Q: The target is a clan AA aspartic protease from the PVC group, possibly a single domain of it: MIWGVVNARREAVVTLHLRGPDGAEISVDAVVDSGFSGSLTLPAATVTTLGLTRQSGGSAIFADGSSHSFDIFAAEVEWDGNWRTILVSAVGTETLMGMGLLVGHELRIEVVPGGEVEINPLP

The starting antibody Fv, with VH and VL each numbered sequentially: VH: EVKLVESGGGLVKPGGSLKLSCAASGFLFEFNHMSWVRQTPEKRLEWVVSIYPSGDDNYLDSVKGRFTVSRDNARNILYLQMTSLRSEDTAMYFCARILPIGSNGYGAMDVWGAGTSVTVSS VL: DVLMTQTPLSLPVSLGDQASISCRSSQTLQRRKGRNFLDWFLQKPGQSPKLLIYKASERFSGVPDRFSGSGSGTDFTLKISRVEAEDLGVYYCFQNRPLQGTFGGGTKLEIK

A model of the two together, with the target as the first chain:
Amino acid sequence: MIWGVVNARREAVVTLHLRGPDGAEISVDAVVDSGFSGSLTLPAATVTTLGLTRQSGGSAIFADGSSHSFDIFAAEVEWDGNWRTILVSAVGTETLMGMGLLVGHELRIEVVPGGEVEINPLP
Amino acid sequence: EVKLVESGGGLVKPGGSLKLSCAASGFLFEFNHMSWVRQTPEKRLEWVVSIYPSGDDNYLDSVKGRFTVSRDNARNILYLQMTSLRSEDTAMYFCARILPIGSNGYGAMDVWGAGTSVTVSS
Amino acid sequence: DVLMTQTPLSLPVSLGDQASISCRSSQTLQRRKGRNFLDWFLQKPGQSPKLLIYKASERFSGVPDRFSGSGSGTDFTLKISRVEAEDLGVYYCFQNRPLQGTFGGGTKLEIK
Repeated sequence: MIWGVVNARREAVVTLHLRGPDGAEISVDAVVDSGFSGSLTLPAATVTTLGLTRQSGGSAIFADGSSHSFDIFAAEVEWDGNWRTILVSAVGTETLMGMGLLVGHELRIEVVPGGEVEINPLP
Repeated sequence: EVKLVESGGGLVKPGGSLKLSCAASGFLFEFNHMSWVRQTPEKRLEWVVSIYPSGDDNYLDSVKGRFTVSRDNARNILYLQMTSLRSEDTAMYFCARILPIGSNGYGAMDVWGAGTSVTVSS
Repeated sequence: DVLMTQTPLSLPVSLGDQASISCRSSQTLQRRKGRNFLDWFLQKPGQSPKLLIYKASERFSGVPDRFSGSGSGTDFTLKISRVEAEDLGVYYCFQNRPLQGTFGGGTKLEIK
């Protein structure tokens, strides 16, 4: 079970604990984005801080219709008390949590500032 | 070792200005929520402001428009710019780290500095 | 605006006594699944506050098990099963709702 909060900008925010291959650990505030099919995006500076190693490349169509390429990395996220390996896209300036990380879970959001965000395993 | 060291307090006249600093060490400052809390001479604690890694901030209503929090993530310094100071702003000012506890998104002020004293008096 | 009321303001005890401190909020601090957004702090003389209890009942790392928090909604209690000299100081409750928090007025635990 994972909990978060809706901020003053009405974004559903969840704090994630991340770990790199060399044991570097950080906490990041991730905005839940149900329109993103991957697991997690990170800014390049955060990827560097974690010491992540490039795994592959990818591309995305941005809102303006342009196509941009980006690198994909592997990181660990603490999920319900266990470390889980996920793929991270180094794209943009925000930390976004996508549907790929939410697979097998129910997402509940009380959409008001200070409202609760809940991520519960499905039966 | 996680440490927070406040500085910049002093004696100032009503209507004056003062800028507080909080030097952070022993953790990755740029990824942590930070806050300022003050303690009045009567020993009441008042949460003053919090600031997210993104720079988003939330203020106590009585200081909105007079106080500005900021952070320098490259130097690991939290600031509090205070203006239009009043006698009721007299307090010991602490900076505190907001630690996310576990994976459940609950954040608590787990580390506090020793504080810096601000006196607003004629 | 959430008001936090602590009672008593001063609690004189003998060492070894049980102590009980009450905190009441003007609004419910309880959320779904029984989460209560209330923390307890101890400020020993000459020191900054230290976190004792979070989420009403969870002991923070390194806090002795003689400290326990209980309650839900608007009424919360901190208990010390056997008061030791190092427990003396001022106890504060803190409502920790996201975006803005409020402290109680404090309870001074002192020797009779």

A: All structures and changes in binding here are computed, not measured.

Q: What does VL lysine 33 to aspartate do?

A: The calculation favors it, and it becomes the best design so far. This CDR-L1 residue trades packing on target Trp3 for packing on Met1. The pose shifts, bringing VH Tyr52 against target Val5 and Val13, so the gain may owe more to repositioning than to the new charge.

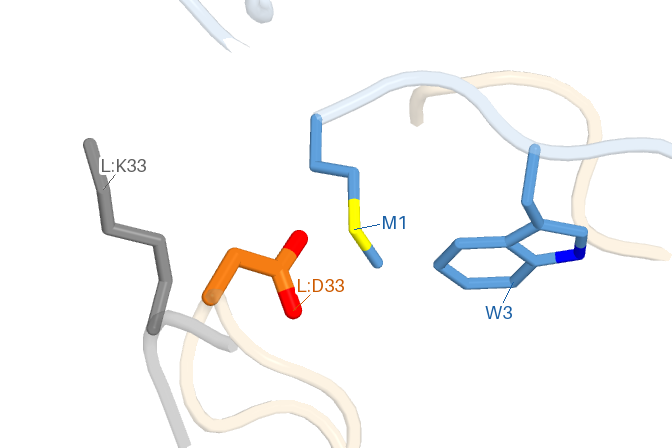
VL lysine 33 to aspartate near target Met1 and Trp3, with the old side chain gray, the new one orange and target residues blue. Dashes in these pictures mark polar contacts in a single prediction; a bond that most other predictions lack is treated as absent in the text.

Q: And VH asparagine 32 to tyrosine, histidine 33 to alanine and proline 100 to isoleucine?

A: That mutant is strongly disfavored, with no reliable pose. His33 had touched target Thr15 and hydrogen-bonded to Asp29, while Pro100 lay against His17 and Ser27. Alanine cannot make that hydrogen bond, which may matter here, but the three effects cannot be separated.

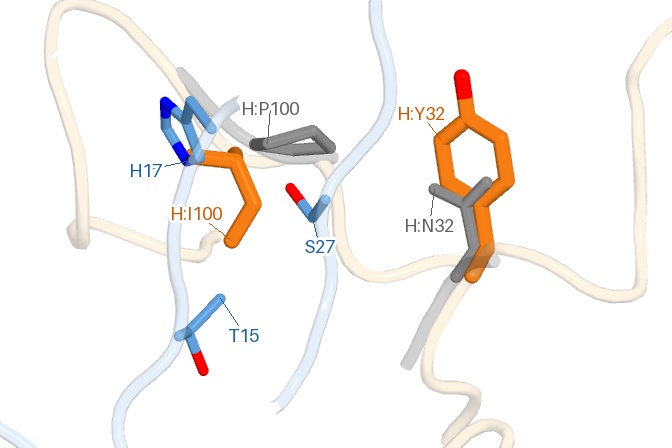
VH proline 100 to isoleucine and asparagine 32 to tyrosine, with target Thr15, His17 and Ser27.

Q: What about VH histidine 33 to serine and glycine 105 to histidine, with VL proline 98 to serine?

A: The calculation strongly disfavors these and cannot place the antibody with confidence. Serine may be too short to reach target Asp29, histidine adds bulk where Gly105 grazed Thr15 and His17, and VL Pro98 had rested on Trp3 and Val5. Any could be responsible.

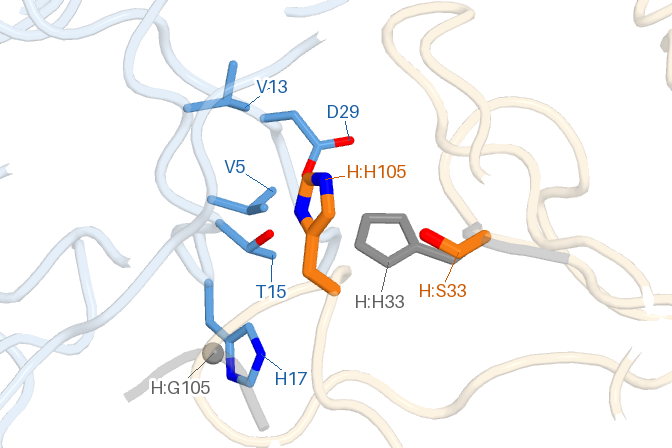
VH glycine 105 to histidine and histidine 33 to serine, with target Thr15, His17 and Asp29.

Q: How do VH phenylalanine 31 to tyrosine, VH asparagine 104 to arginine and VL glutamine 100 to asparagine fare?

A: They are heavily disfavored, and the pose is uncertain. VH Phe31 had packed on target Ile26 and Thr49, and Asn104 had hydrogen-bonded to the backbone of Met1 and Asp80. An added hydroxyl or a long arginine might fit these spots poorly. VL Gln100 only brushed the target.

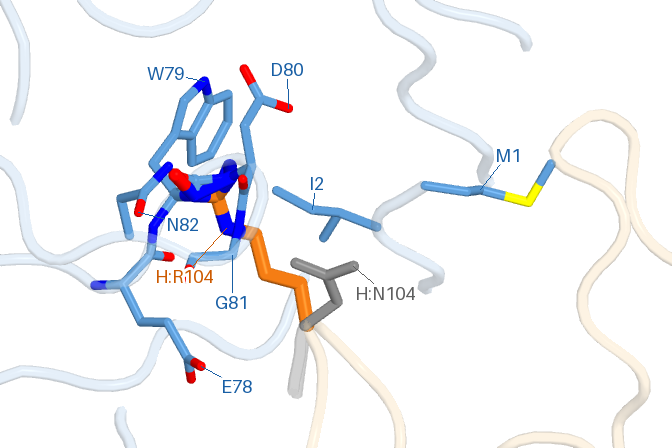
VH asparagine 104 to arginine, with target Met1, Ile2, Glu78 and Asp80.

Q: Suppose VH takes isoleucine 98 to valine, proline 100 to isoleucine and asparagine 104 to serine?

A: This CDR-H3 mutant is strongly disfavored too, with no dependable pose. Ile98 had no lasting contact, but the other two had held the loop against target His17 and the N-terminus. Changing them together may unsettle it in this setting.

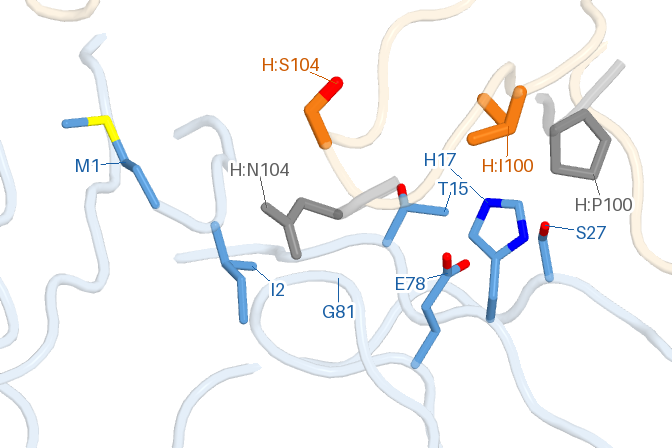
VH asparagine 104 to serine and proline 100 to isoleucine, with target Met1, Ile2, His17 and Ser27.

Q: What of VH tyrosine 52 to serine, proline 53 to isoleucine and proline 100 to isoleucine?

A: The calculation favors the set, and all three are carried forward. The pose shifts. Ser52 gives up tyrosine's packing on target Val5, Val13 and Asp29 but hydrogen-bonds to Asp29, as VH Ser54 now does. Ile53 covers Ser27, Val28 and Asp29, which proline hardly reached. Ile100 packs on Thr15 and His17 and makes a backbone hydrogen bond to His17, plausibly through the amide hydrogen that proline lacks. VH His33 moves its hydrogen bond from Asp29 to Thr15. Since Ile100 also appeared in two disfavored mutants, its value seems to depend on the accompanying edits.

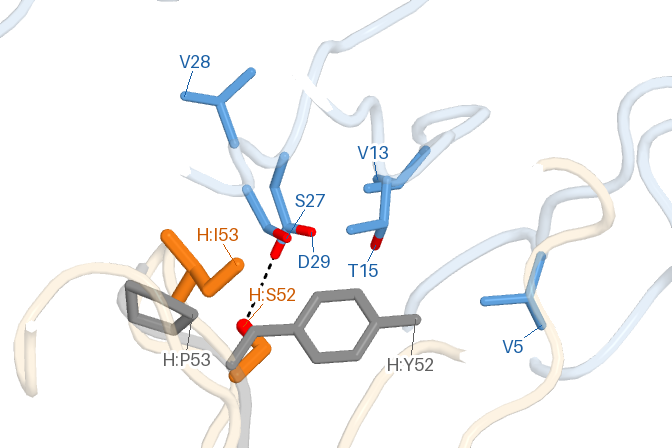
VH tyrosine 52 to serine and proline 53 to isoleucine, with target Ser27, Val28 and Asp29.

Q: What does VH serine 52 to glycine do on its own?

A: It is disfavored. Glycine scarcely reaches target Asp29, and VH Ser54 loses its hydrogen bonds there too, though His33 regains one. This suggests that the Ser52 hydroxyl both engages the carboxylate and holds CDR-H2 in place.

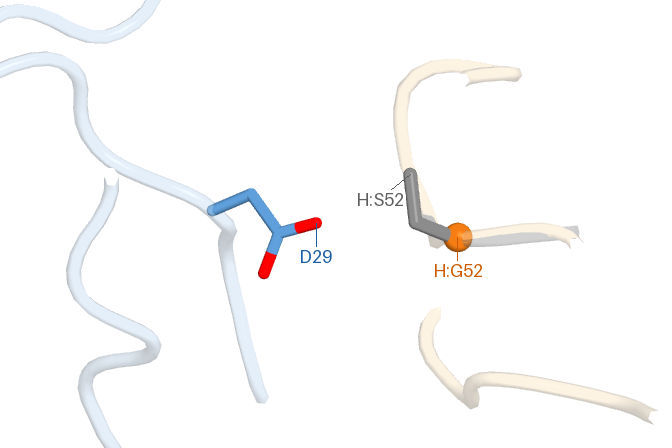
VH serine 52 to glycine beside target Asp29.

Q: How about VH isoleucine 100 to valine, with VL aspartate 33 to serine and proline 98 to glutamate?

A: The calculation is about indifferent, so the best design so far stays. Valine keeps isoleucine's contacts with target Thr15 and His17. The VL replacements largely let go of Met1, Trp3 and Val5. VL Arg31 swaps its salt bridge from target Glu116 to Glu110, and Arg32 loses its own to Glu118.

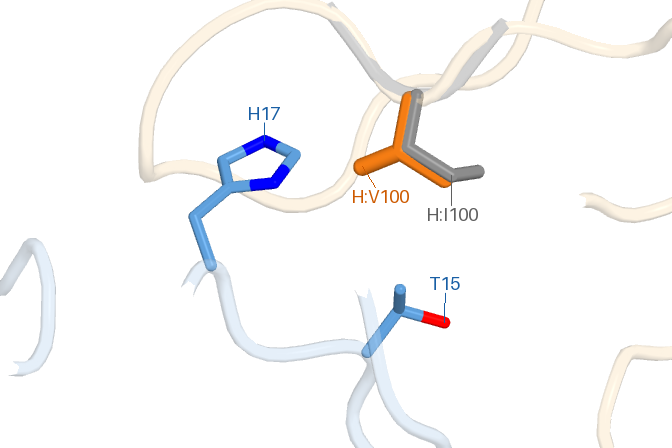
VH isoleucine 100 to valine, with target Thr15 and His17.

Q: And VH phenylalanine 31 to asparagine, serine 52 to valine and serine 103 to glutamate?

A: These are strongly disfavored, leaving no trustworthy pose. The ring that lay on target Ile26, Ser27 and Thr49 is gone, as is the hydroxyl bonded to Asp29. Glutamate also brings negative charge where Ser103 touched target Glu78. Each is a plausible cost.

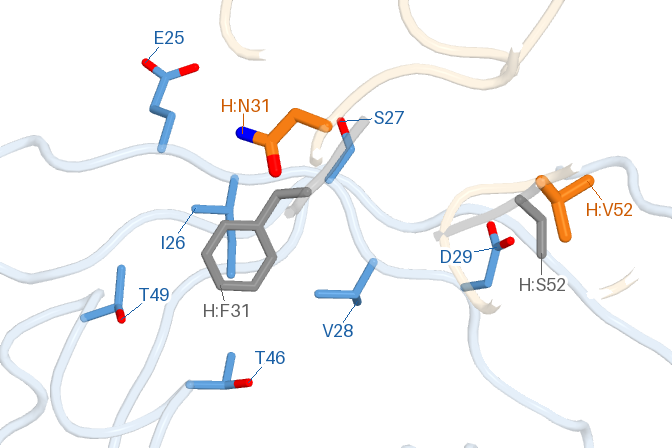
VH phenylalanine 31 to asparagine and serine 52 to valine, with target Ile26, Asp29 and Thr49.

Q: What happens with VH serine 52 to aspartate, VH serine 103 to arginine and VL arginine 31 to lysine?

A: The calculation disfavors them by a wide margin and finds no convincing pose. Aspartate would probably repel target Asp29. Arginine may be too large where Ser103 bonded to the backbone of target Gly81. Lysine keeps the charge that paired with Glu116, though with a different reach.

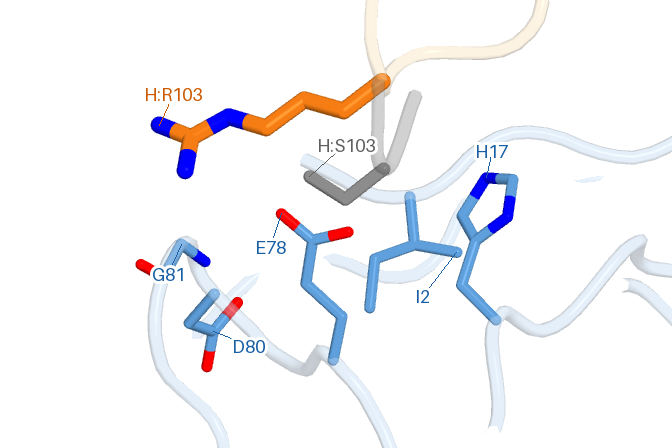
VH serine 103 to arginine, with target Glu78, Asp80 and Gly81.

Q: What about VH aspartate 57 to glutamate, VH asparagine 104 to serine and VL glycine 101 to tyrosine?

A: This mutant is favored and becomes the best design so far. VH Asn104 by now only skimmed target Met1 and Trp3, whereas Ser104 forms a backbone-to-backbone hydrogen bond with Trp3. The other two positions make no lasting contact before or after. VL Arg31 and Arg97 gain salt bridges to target Glu118 and Glu116, respectively. No single edit can claim the gain.

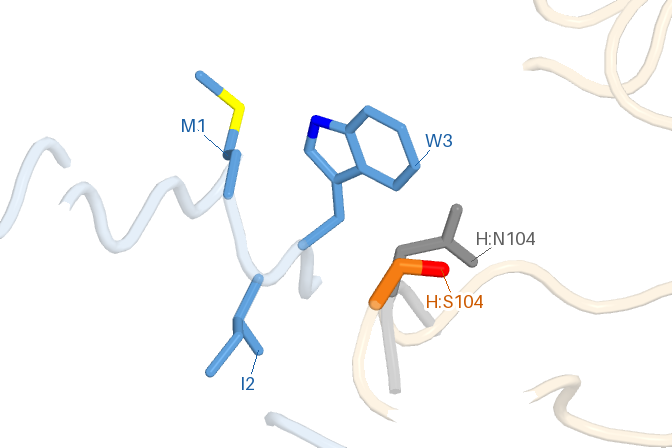
VH asparagine 104 to serine, with target Met1, Ile2 and Trp3.

Q: And VL arginine 35 to isoleucine, asparagine 96 to serine and proline 98 to lysine?

A: The calculation favors them, and they are kept. Arg35 had grazed target Met1 and Trp3, and Pro98 had packed on Val5, but none of the new residues holds a steady contact. VH Ser103 moves from target Glu78, Trp79 and Gly81 toward Ile2. The contacts do not clearly explain the improvement.

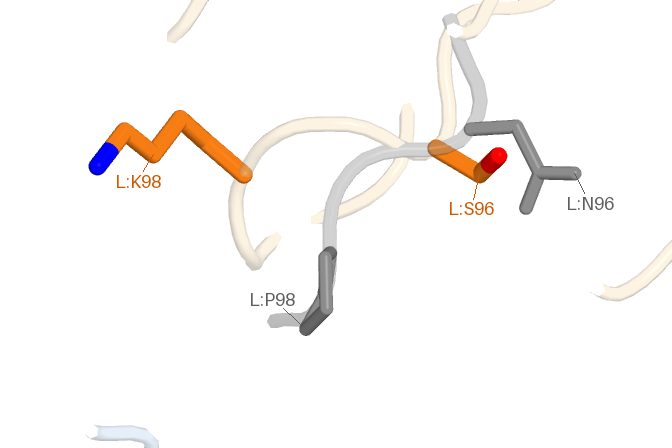
VL proline 98 to lysine and asparagine 96 to serine, with no target residue close enough to draw.

Q: How do VH isoleucine 98 to valine, VH leucine 99 to threonine and VL glutamate 58 to aspartate compare?

A: They are neither favored nor disfavored, and are not kept. None of these positions steadily touches the target in either form, although VH Ile100 loses its packing on target His17.

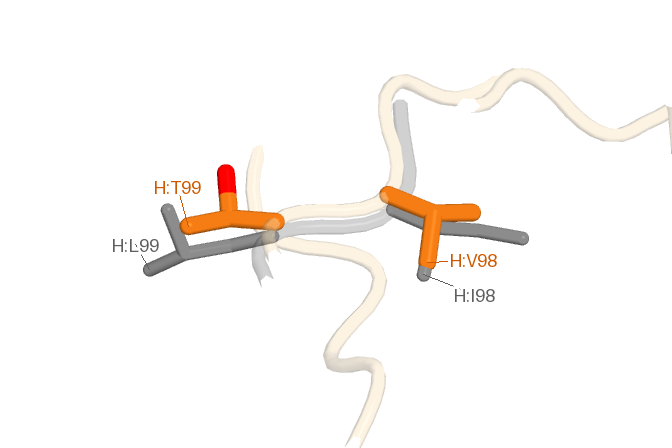
VH isoleucine 98 to valine and leucine 99 to threonine, with no target residue close enough to draw.

Q: What of VH asparagine 32 to tyrosine, histidine 33 to alanine and leucine 99 to threonine?

A: The calculation sees little difference, so the best design so far stands. Alanine drops the hydrogen bond to target Thr15, while positions 32 and 99 stay out of contact. The first two edits were earlier part of a strongly disfavored mutant. Perhaps His33 matters less now that VH Ser52 and Ser54 hold target Asp29.

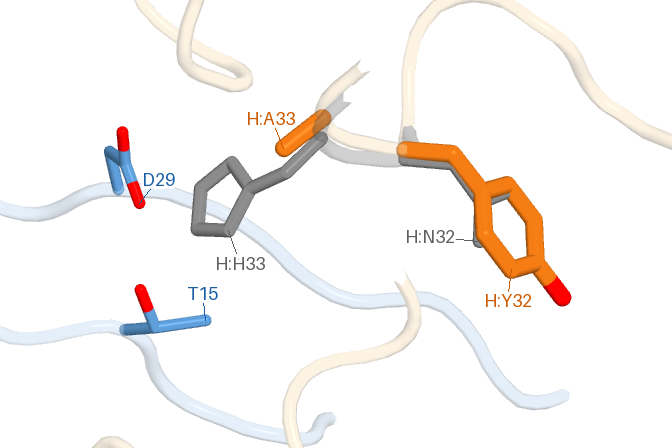
VH histidine 33 to alanine and asparagine 32 to tyrosine, with target Thr15 and Asp29.

Q: Which design is best overall?

A: The one combining VH Ser52, Ile53, Glu57, Ile100 and Ser104 with VL Asp33, Ile35, Ser96, Lys98 and Tyr101. The calculation strongly favors it over the start and is confident of its interface.

Its sequence is: VH: EVKLVESGGGLVKPGGSLKLSCAASGFLFEFNHMSWVRQTPEKRLEWVVSISISGDENYLDSVKGRFTVSRDNARNILYLQMTSLRSEDTAMYFCARILIIGSSGYGAMDVWGAGTSVTVSS VL: DVLMTQTPLSLPVSLGDQASISCRSSQTLQRRDGINFLDWFLQKPGQSPKLLIYKASERFSGVPDRFSGSGSGTDFTLKISRVEAEDLGVYYCFQSRKLQYTFGGGTKLEIK

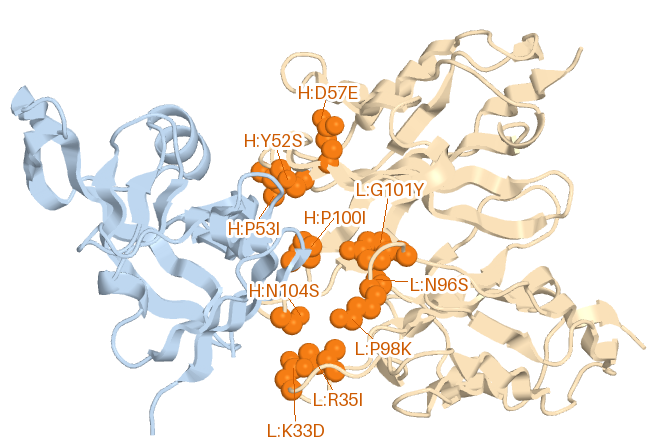
The whole final complex, with the target pale blue, the binder pale orange and side chains that differ from the start as orange spheres.

Q: What does this target want from a binder?

A: The predictions favor small hydroxyl side chains at VH 52 and 54 around target Asp29, with Ser52 backed by a single-edit comparison. They favor nonpolar packing nearby: VH Phe31 on target Ile26 and Thr49, Ile53 along Ser27 to Asp29, and isoleucine or valine at VH 100 on Thr15 and His17. Small residues at VH 102 to 104 appear to let the CDR-H3 backbone bond to target His17 and Trp3.

In the favored design, VL Asp33 meets target Met1 and Trp3. Salt bridges join VL Arg32 and Arg97 to target Glu118 and Glu116, and VH Asp56 to target Arg9.

The predictions argue against removing the hydroxyl at VH 52. More tentatively, since these edits came in groups, they discourage replacing VH Phe31 or putting long, charged side chains at VH 103 or 104.